Biochemist: The target is a cupin type-2 domain-containing protein from Bacillota, possibly one domain of it: MAASVVGKLNAQYAKFFIGDSYLEPLSKKVGLANVTFKPGTRNNWHIHHAKENGGQLLICIGGQGIYKEWGKPAILLKKGMVIEIPANVKHYHGATKDSYFAHLAMEIPGTEPSNEWLEEVNDEAYLKDNEEILKEE

The starting binder is a nanobody: EVQLVESGGGLVQPGGSLRLSCAASGYLSRFPMVGWYRQAPGKGREFVAAITSRGTANYADSVKGRFTISRDNSKNTVYLQMNSLRAEDTAVYYCAAEKELYSVYSYWGQGTQVTVSS

A model of the two together, with the target as the first chain:
Amino acid sequence: MAASVVGKLNAQYAKFFIGDSYLEPLSKKVGLANVTFKPGTRNNWHIHHAKENGGQLLICIGGQGIYKEWGKPAILLKKGMVIEIPANVKHYHGATKDSYFAHLAMEIPGTEPSNEWLEEVNDEAYLKDNEEILKEE
Amino acid sequence: EVQLVESGGGLVQPGGSLRLSCAASGYLSRFPMVGWYRQAPGKGREFVAAITSRGTANYADSVKGRFTISRDNSKNTVYLQMNSLRAEDTAVYYCAAEKELYSVYSYWGQGTQVTVSS
């Protein structure tokens, strides 16, 4: 049984996040990392491009998170959930407004992968998504 | 299995310029992030600048407006143009590449010395 590792401030990706996040790579052999978001923190809209396969696997390990694909309803994320983020789809994820969120991340193998970071998820849109997912609690 | 080799360091006066190069033995454009870090004597390693595979650059506040990171895919090389150099920029500069998203720089070069002194 391994405890969640918060890691260091995510300086290298800070431009693509609103709020503070923390990053801890968990292996030198497998591309597996823990990502922790403070309450209110989320990444920008972004796309995991791939010619074939690809995408990103999230394994939720703590707190409450939000996941949203462009044009679809947001989803509340809780410990134990596994999300396969499809390649070539504009999406964002992060903590809910009042909770931290932690997840493991692993790149799903694909051909010609790349990552495209897009615009910030503004406060109005983010809070609306929070209201929608949390009112069902 | 990817080697990164830095070059272009040296001695320069305050206000001067240097251009660092980072040549990769592998296919550099496949990495989500390639960047530069620096380490002054007795201090920890410090983020300087990074560029994504699609060309988006990010900079530490201490170097914004003075340093520019760029890439040349045809030469499999990333550059750091350093202008308006100051004494506090003196450090060993390391190139680093992130093997996979969030893998946090799986490959590091051996460094190139930059000394800013009058």

Where do they meet?

Structural biologist: The site includes the target's loop from Ala11 to Phe17 and strand residues such as Leu23, Pro25, Glu107 and Ser114 to Glu116. All three binder CDRs and framework Phe47 take part. Numbering runs sequentially along each chain, without an antibody scheme. Every structure and outcome here is computed, and none is measured.

Biochemist: Rate the first round's edit, p.Asn58Asp: helps, hurts, or neutral?

Structural biologist: It is predicted to hurt badly. Asn58, in CDR2, hydrogen-bonds to the backbone of target Gln12 and rests against target Lys15. The variant cannot be placed reliably. Aspartate lacks the amide's hydrogen-bond donor, which may be the problem. Asn58 stays.

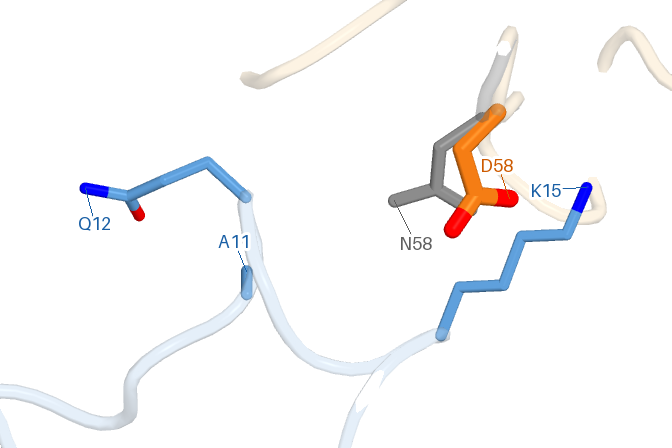
The p.Asn58Asp variant laid onto the earlier pose, with the old side chain gray, the new one orange, and target Ala11, Gln12 and Lys15 blue. Only one of the repeated predictions is pictured each time, with dashes for its possible hydrogen bonds; some don't hold up in repeat predictions, and the text doesn't count them.

Biochemist: Is p.Pro32Asn a gain-of-affinity edit?

Structural biologist: Yes, predicted affinity improves. In CDR1, proline only grazes target Tyr13 and Asn115, while asparagine hydrogen-bonds to both. Its amide seems to satisfy polar groups that proline's ring cannot. This becomes the best design so far.

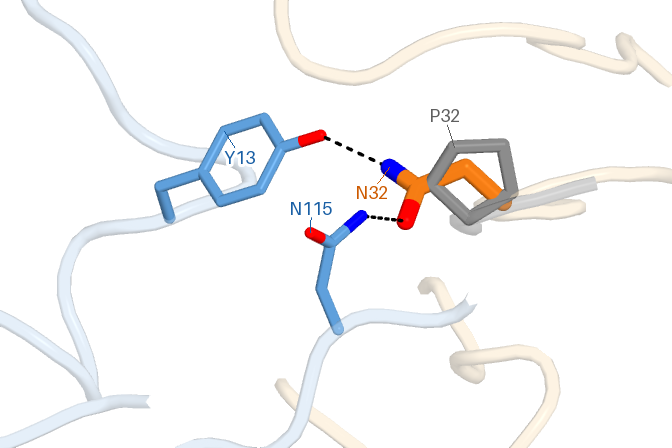
The p.Pro32Asn edit beside target Tyr13 and Asn115.

Biochemist: How should p.Glu98Leu rank against the best design so far?

Structural biologist: Far below it in predicted binding. Glu98, in CDR3, lies against target Tyr13 and hydrogen-bonds to it. With leucine, no dependable pose emerges, perhaps because a hydrocarbon cannot accept that bond. Glu98 is kept.

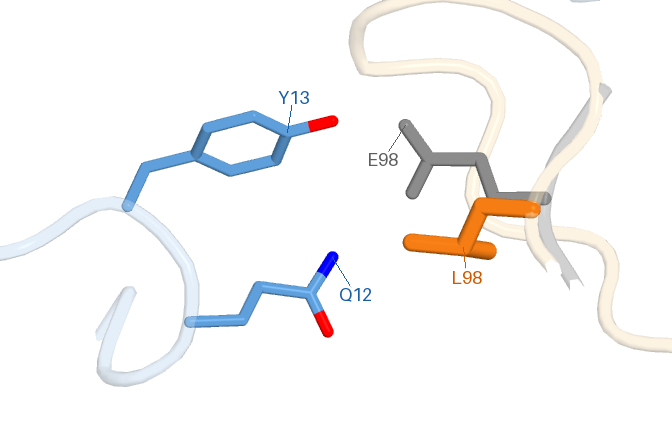
The p.Glu98Leu edit with target Gln12 and Tyr13.

Biochemist: Does p.Ser106Gly help, hurt, or make no difference?

Structural biologist: It is about neutral in the predictions. Neither residue at this CDR3 position holds a lasting contact with the target, so there seems little to lose. Serine remains.

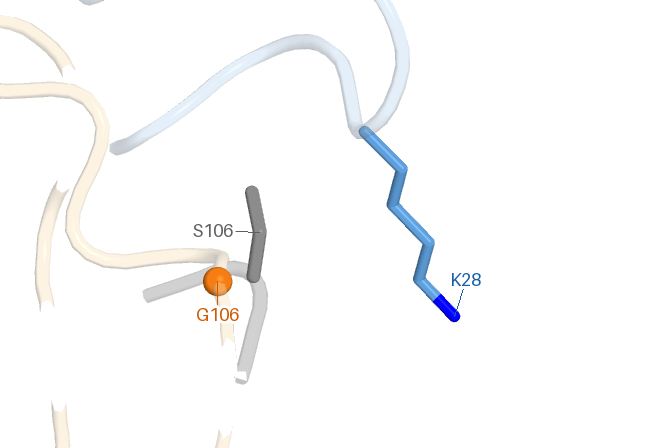
The p.Ser106Gly edit with target Lys28.

Biochemist: Does p.Val104Ala gain affinity?

Structural biologist: No, computed affinity is essentially unchanged. Both side chains touch target Pro25 from CDR3, suggesting that valine's extra carbons add little in this setting. The edit is not carried forward from this round.

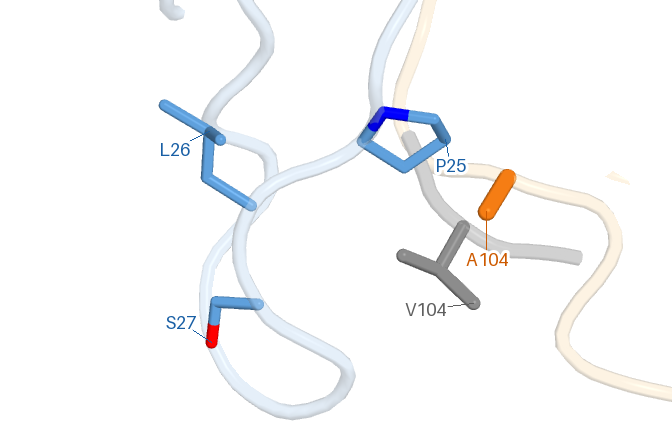
The p.Val104Ala edit with target Pro25, Leu26 and Ser27.

Biochemist: Where does p.Tyr105Gly rank?

Structural biologist: Above the best design so far in modelled binding, so it takes over. The CDR3 tyrosine only brushes target Gln12, and glycine only brushes target Lys28, but binder Val104 now settles against target Gln12. Removing a bulky, underused ring may let the loop fit better.

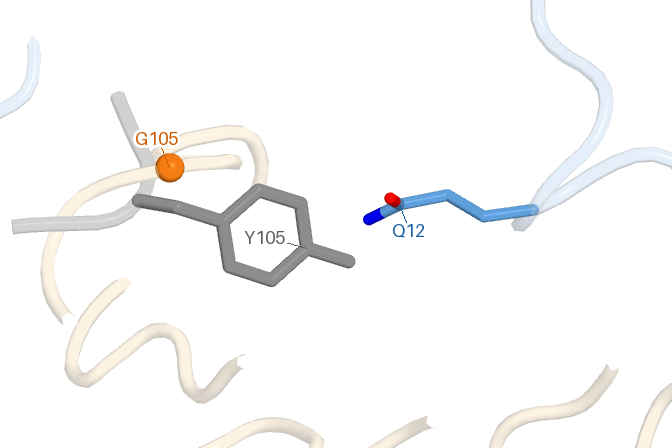
The p.Tyr105Gly edit with target Gln12.

Biochemist: How would you rate p.Leu101His?

Structural biologist: It hurts predicted binding. Leu101, in CDR3, leans on target Tyr13. Histidine keeps that contact, reaches target Trp117, hydrogen-bonds to target Asn115 and makes a backbone hydrogen bond with target Glu107. Those additions don't explain the loss, though burying a polar ring may cost more than they repay. Leucine stays.

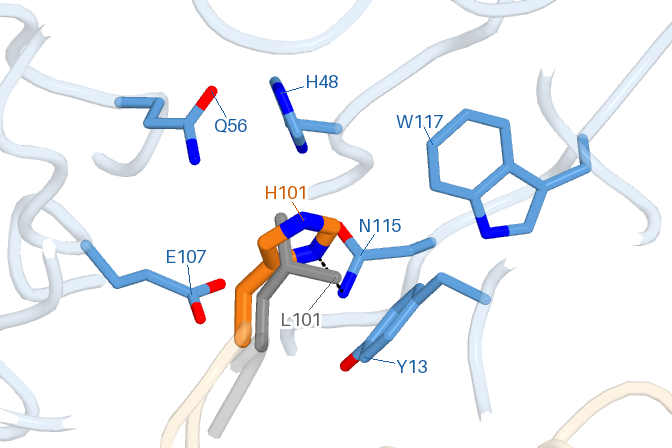
The p.Leu101His edit among target Tyr13, Glu107, Asn115 and Trp117.

Biochemist: Do p.Arg54Gly and p.Ser106Gly together raise affinity?

Structural biologist: No, they reduce predicted affinity, and both are dropped. Arg54, in CDR2, hydrogen-bonds to target Ser114 and lies against target His49 and Glu116, while binder Ser106 skims target Lys28. Neither glycine keeps a stable contact. Elsewhere, binder Arg45 gains a backbone hydrogen bond with target Lys8, binder Asn58 leans on target Gln12, and binder Val104 trades that glutamine for target Pro25. Losing arginine is the likelier cause, since p.Ser106Gly alone is neutral, albeit in an earlier design.

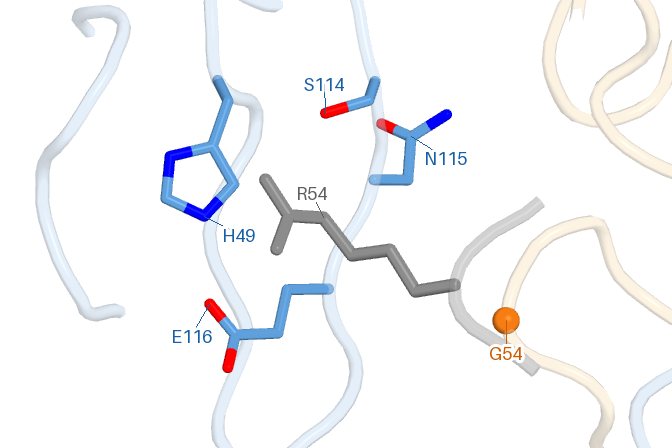
The p.Arg54Gly edit with target His49, Ser114 and Glu116.

Biochemist: How does p.Asn58Tyr with p.Val104Trp compare with the best design so far?

Structural biologist: It ranks below in predicted binding, and the pose shifts. Asn58 hydrogen-bonds to the target backbone at Ala11 and Gln12; tyrosine instead meets target Phe16 and Trp117, bonding to the latter's backbone. Tryptophan keeps valine's contact with target Gln12 and adds packing and a backbone hydrogen bond with target Tyr13.

Binder Tyr37, Thr56 and Tyr59 gain hydrogen bonds, but binder Asn32 and Met33 lose their hold on target Tyr13, and binder Phe47 leaves target Ala11. The larger rings may force a poorer arrangement, though neither can be blamed alone. Neither is kept.

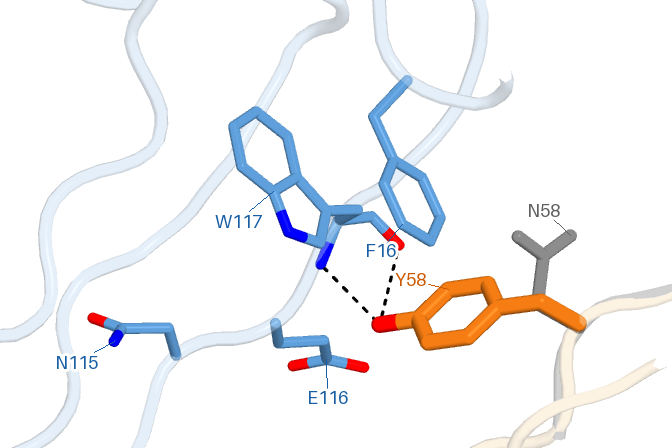
The p.Asn58Tyr edit with target Phe16 and Trp117, the old binder laid onto the new pose.

Biochemist: Rate p.Asn58Met with p.Leu101Trp: helps, hurts, or neutral?

Structural biologist: The pair is predicted to hurt severely and is discarded. No trustworthy pose remains. Methionine cannot reproduce Asn58's bonds to the target backbone, and tryptophan may crowd Leu101's place beside target Tyr13, but their effects can't be separated.

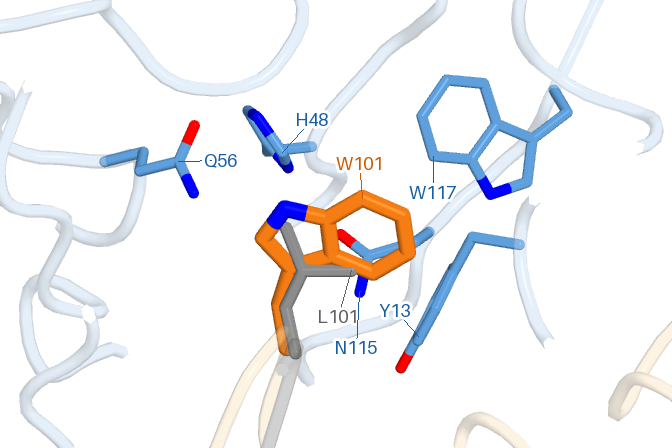
The p.Leu101Trp edit among target Tyr13, His48, Gln56, Asn115 and Trp117.

Biochemist: Is p.Glu100Tyr with p.Ser103Gly a gain in affinity?

Structural biologist: Yes, modelled affinity improves, and both CDR3 edits go forward. Glu100 hydrogen-bonds to the backbone of target Gly31 but sits near target Glu107, another negative charge. Tyrosine lies along target Lys28, Val30, Gly31 and Glu107. Ser103 has no persistent contact, whereas glycine lightly touches target Pro25, and binder Tyr102 gains target Phe17. Trading repulsion for packing plausibly helps, although the credit belongs to the pair.

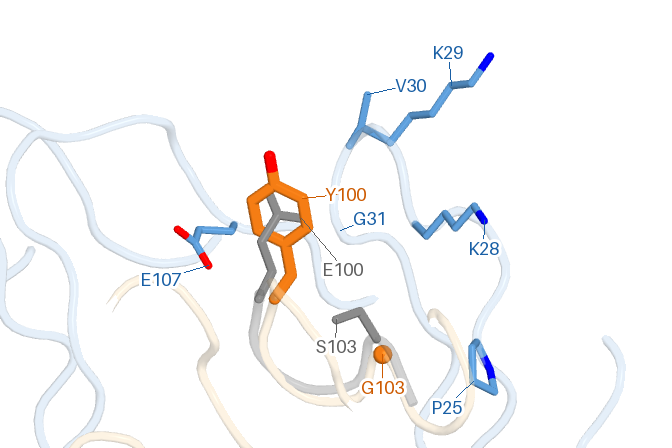
The p.Glu100Tyr and p.Ser103Gly edits with target Pro25, Lys28, Val30, Gly31 and Glu107.

Biochemist: Where should p.Arg54Ile be ranked?

Structural biologist: Below the best design so far in computed binding. Isoleucine still touches target Glu116 but loses arginine's hydrogen bond and packing with target Ser114. A short hydrophobic chain seems ill suited to this polar patch, so arginine stays.

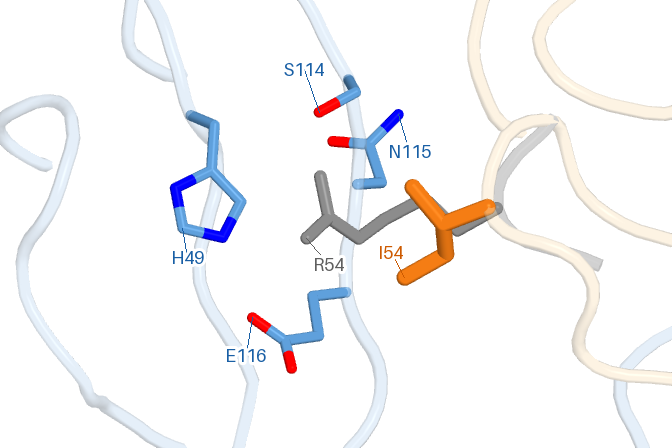
The p.Arg54Ile edit with target Ser114 and Glu116.

Biochemist: Is p.Val104Tyr helpful, harmful, or neutral?

Structural biologist: Harmful, by prediction, so it is set aside. Valine contacts target Gln12, whereas tyrosine rests on target Pro25, and binder Glu98 loses its packing against target Tyr13. The added bulk may disturb how CDR3 sits.

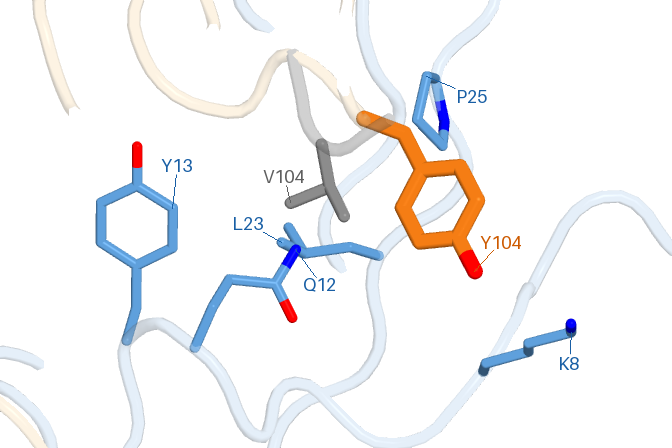
The p.Val104Tyr edit with target Gln12, Tyr13 and Pro25.

Biochemist: Is p.Arg54Gln a gain-of-affinity edit?

Structural biologist: No, expected affinity falls. Glutamine keeps the contact with target Glu116 but not the bond to target Ser114, and a new contact between binder Thr56 and target Lys15 doesn't compensate. Polarity alone seems insufficient: arginine's reach, its positive charge, or both probably matter. Arg54 remains.

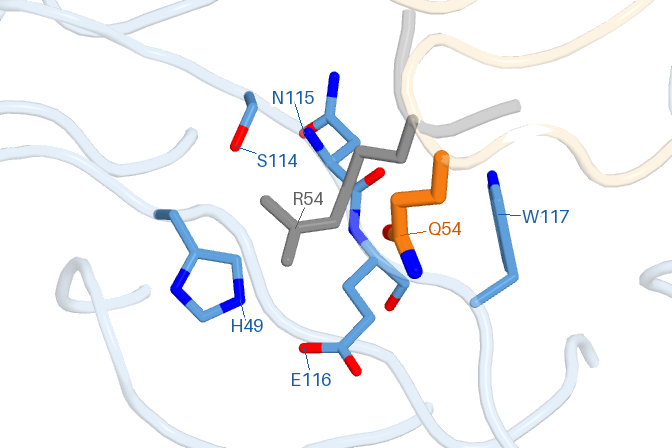
The p.Arg54Gln edit with target Ser114 and Glu116.

Biochemist: How does p.Val104Ala rank against the best design so far in this round?

Structural biologist: Above it in predicted binding, and it is kept. Where valine meets target Gln12, alanine meets target Gly31. Binder Tyr102 gains target Trp117, and binder Gly105 forms a backbone-to-backbone hydrogen bond with target Ser27. The same edit is neutral in the earlier setting, so the intervening changes at binder positions 100, 103 and 105 may let the loop exploit a smaller residue.

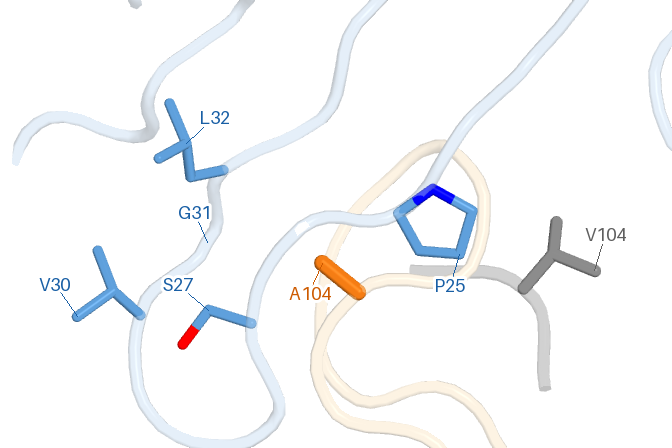
The p.Val104Ala edit with target Pro25, Ser27 and Gly31, the old binder laid onto the new pose.

Biochemist: Which design is best overall?

Structural biologist: The one carrying p.Pro32Asn, p.Glu100Tyr, p.Ser103Gly, p.Val104Ala and p.Tyr105Gly. It ranks far above the start in predicted binding, with a confidently modelled interface: EVQLVESGGGLVQPGGSLRLSCAASGYLSRFNMVGWYRQAPGKGREFVAAITSRGTANYADSVKGRFTISRDNSKNTVYLQMNSLRAEDTAVYYCAAEKYLYGAGSYWGQGTQVTVSS

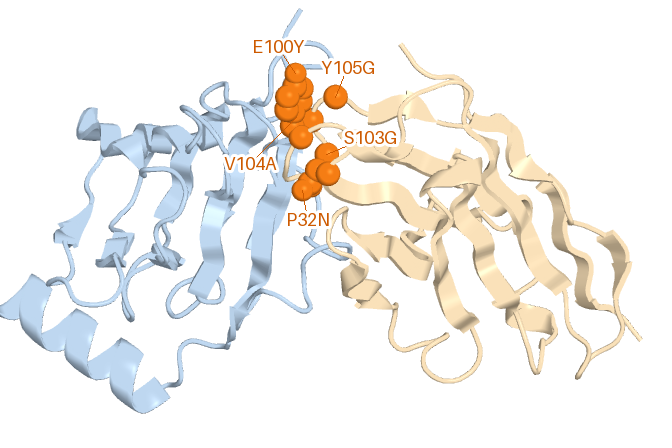
The final complex, with the target pale blue, the binder pale orange, and side chains that differ from the start as orange spheres.

Biochemist: What does this target want from a binder?

Structural biologist: The predictions favor surrounding target Tyr13, with hydrogen bonds from binder Asn32 and Glu98 and hydrophobic contact from binder Met33, Leu101 and Tyr102. In CDR2, they favor asparagine at 58 to bond with the target backbone, and arginine at 54 to reach target Ser114 and, in the final model, form a salt bridge with target Glu116. In CDR3, they favor tyrosine at 100 together with glycine at 103, and small residues at 104 and 105.

They argue against replacing binder Arg54, Asn58 or Glu98, against rings at binder positions 101 and 104, and probably against an acid beside target Glu107. Added contacts alone do not guarantee a better prediction, and an edit's value can change with its neighbors.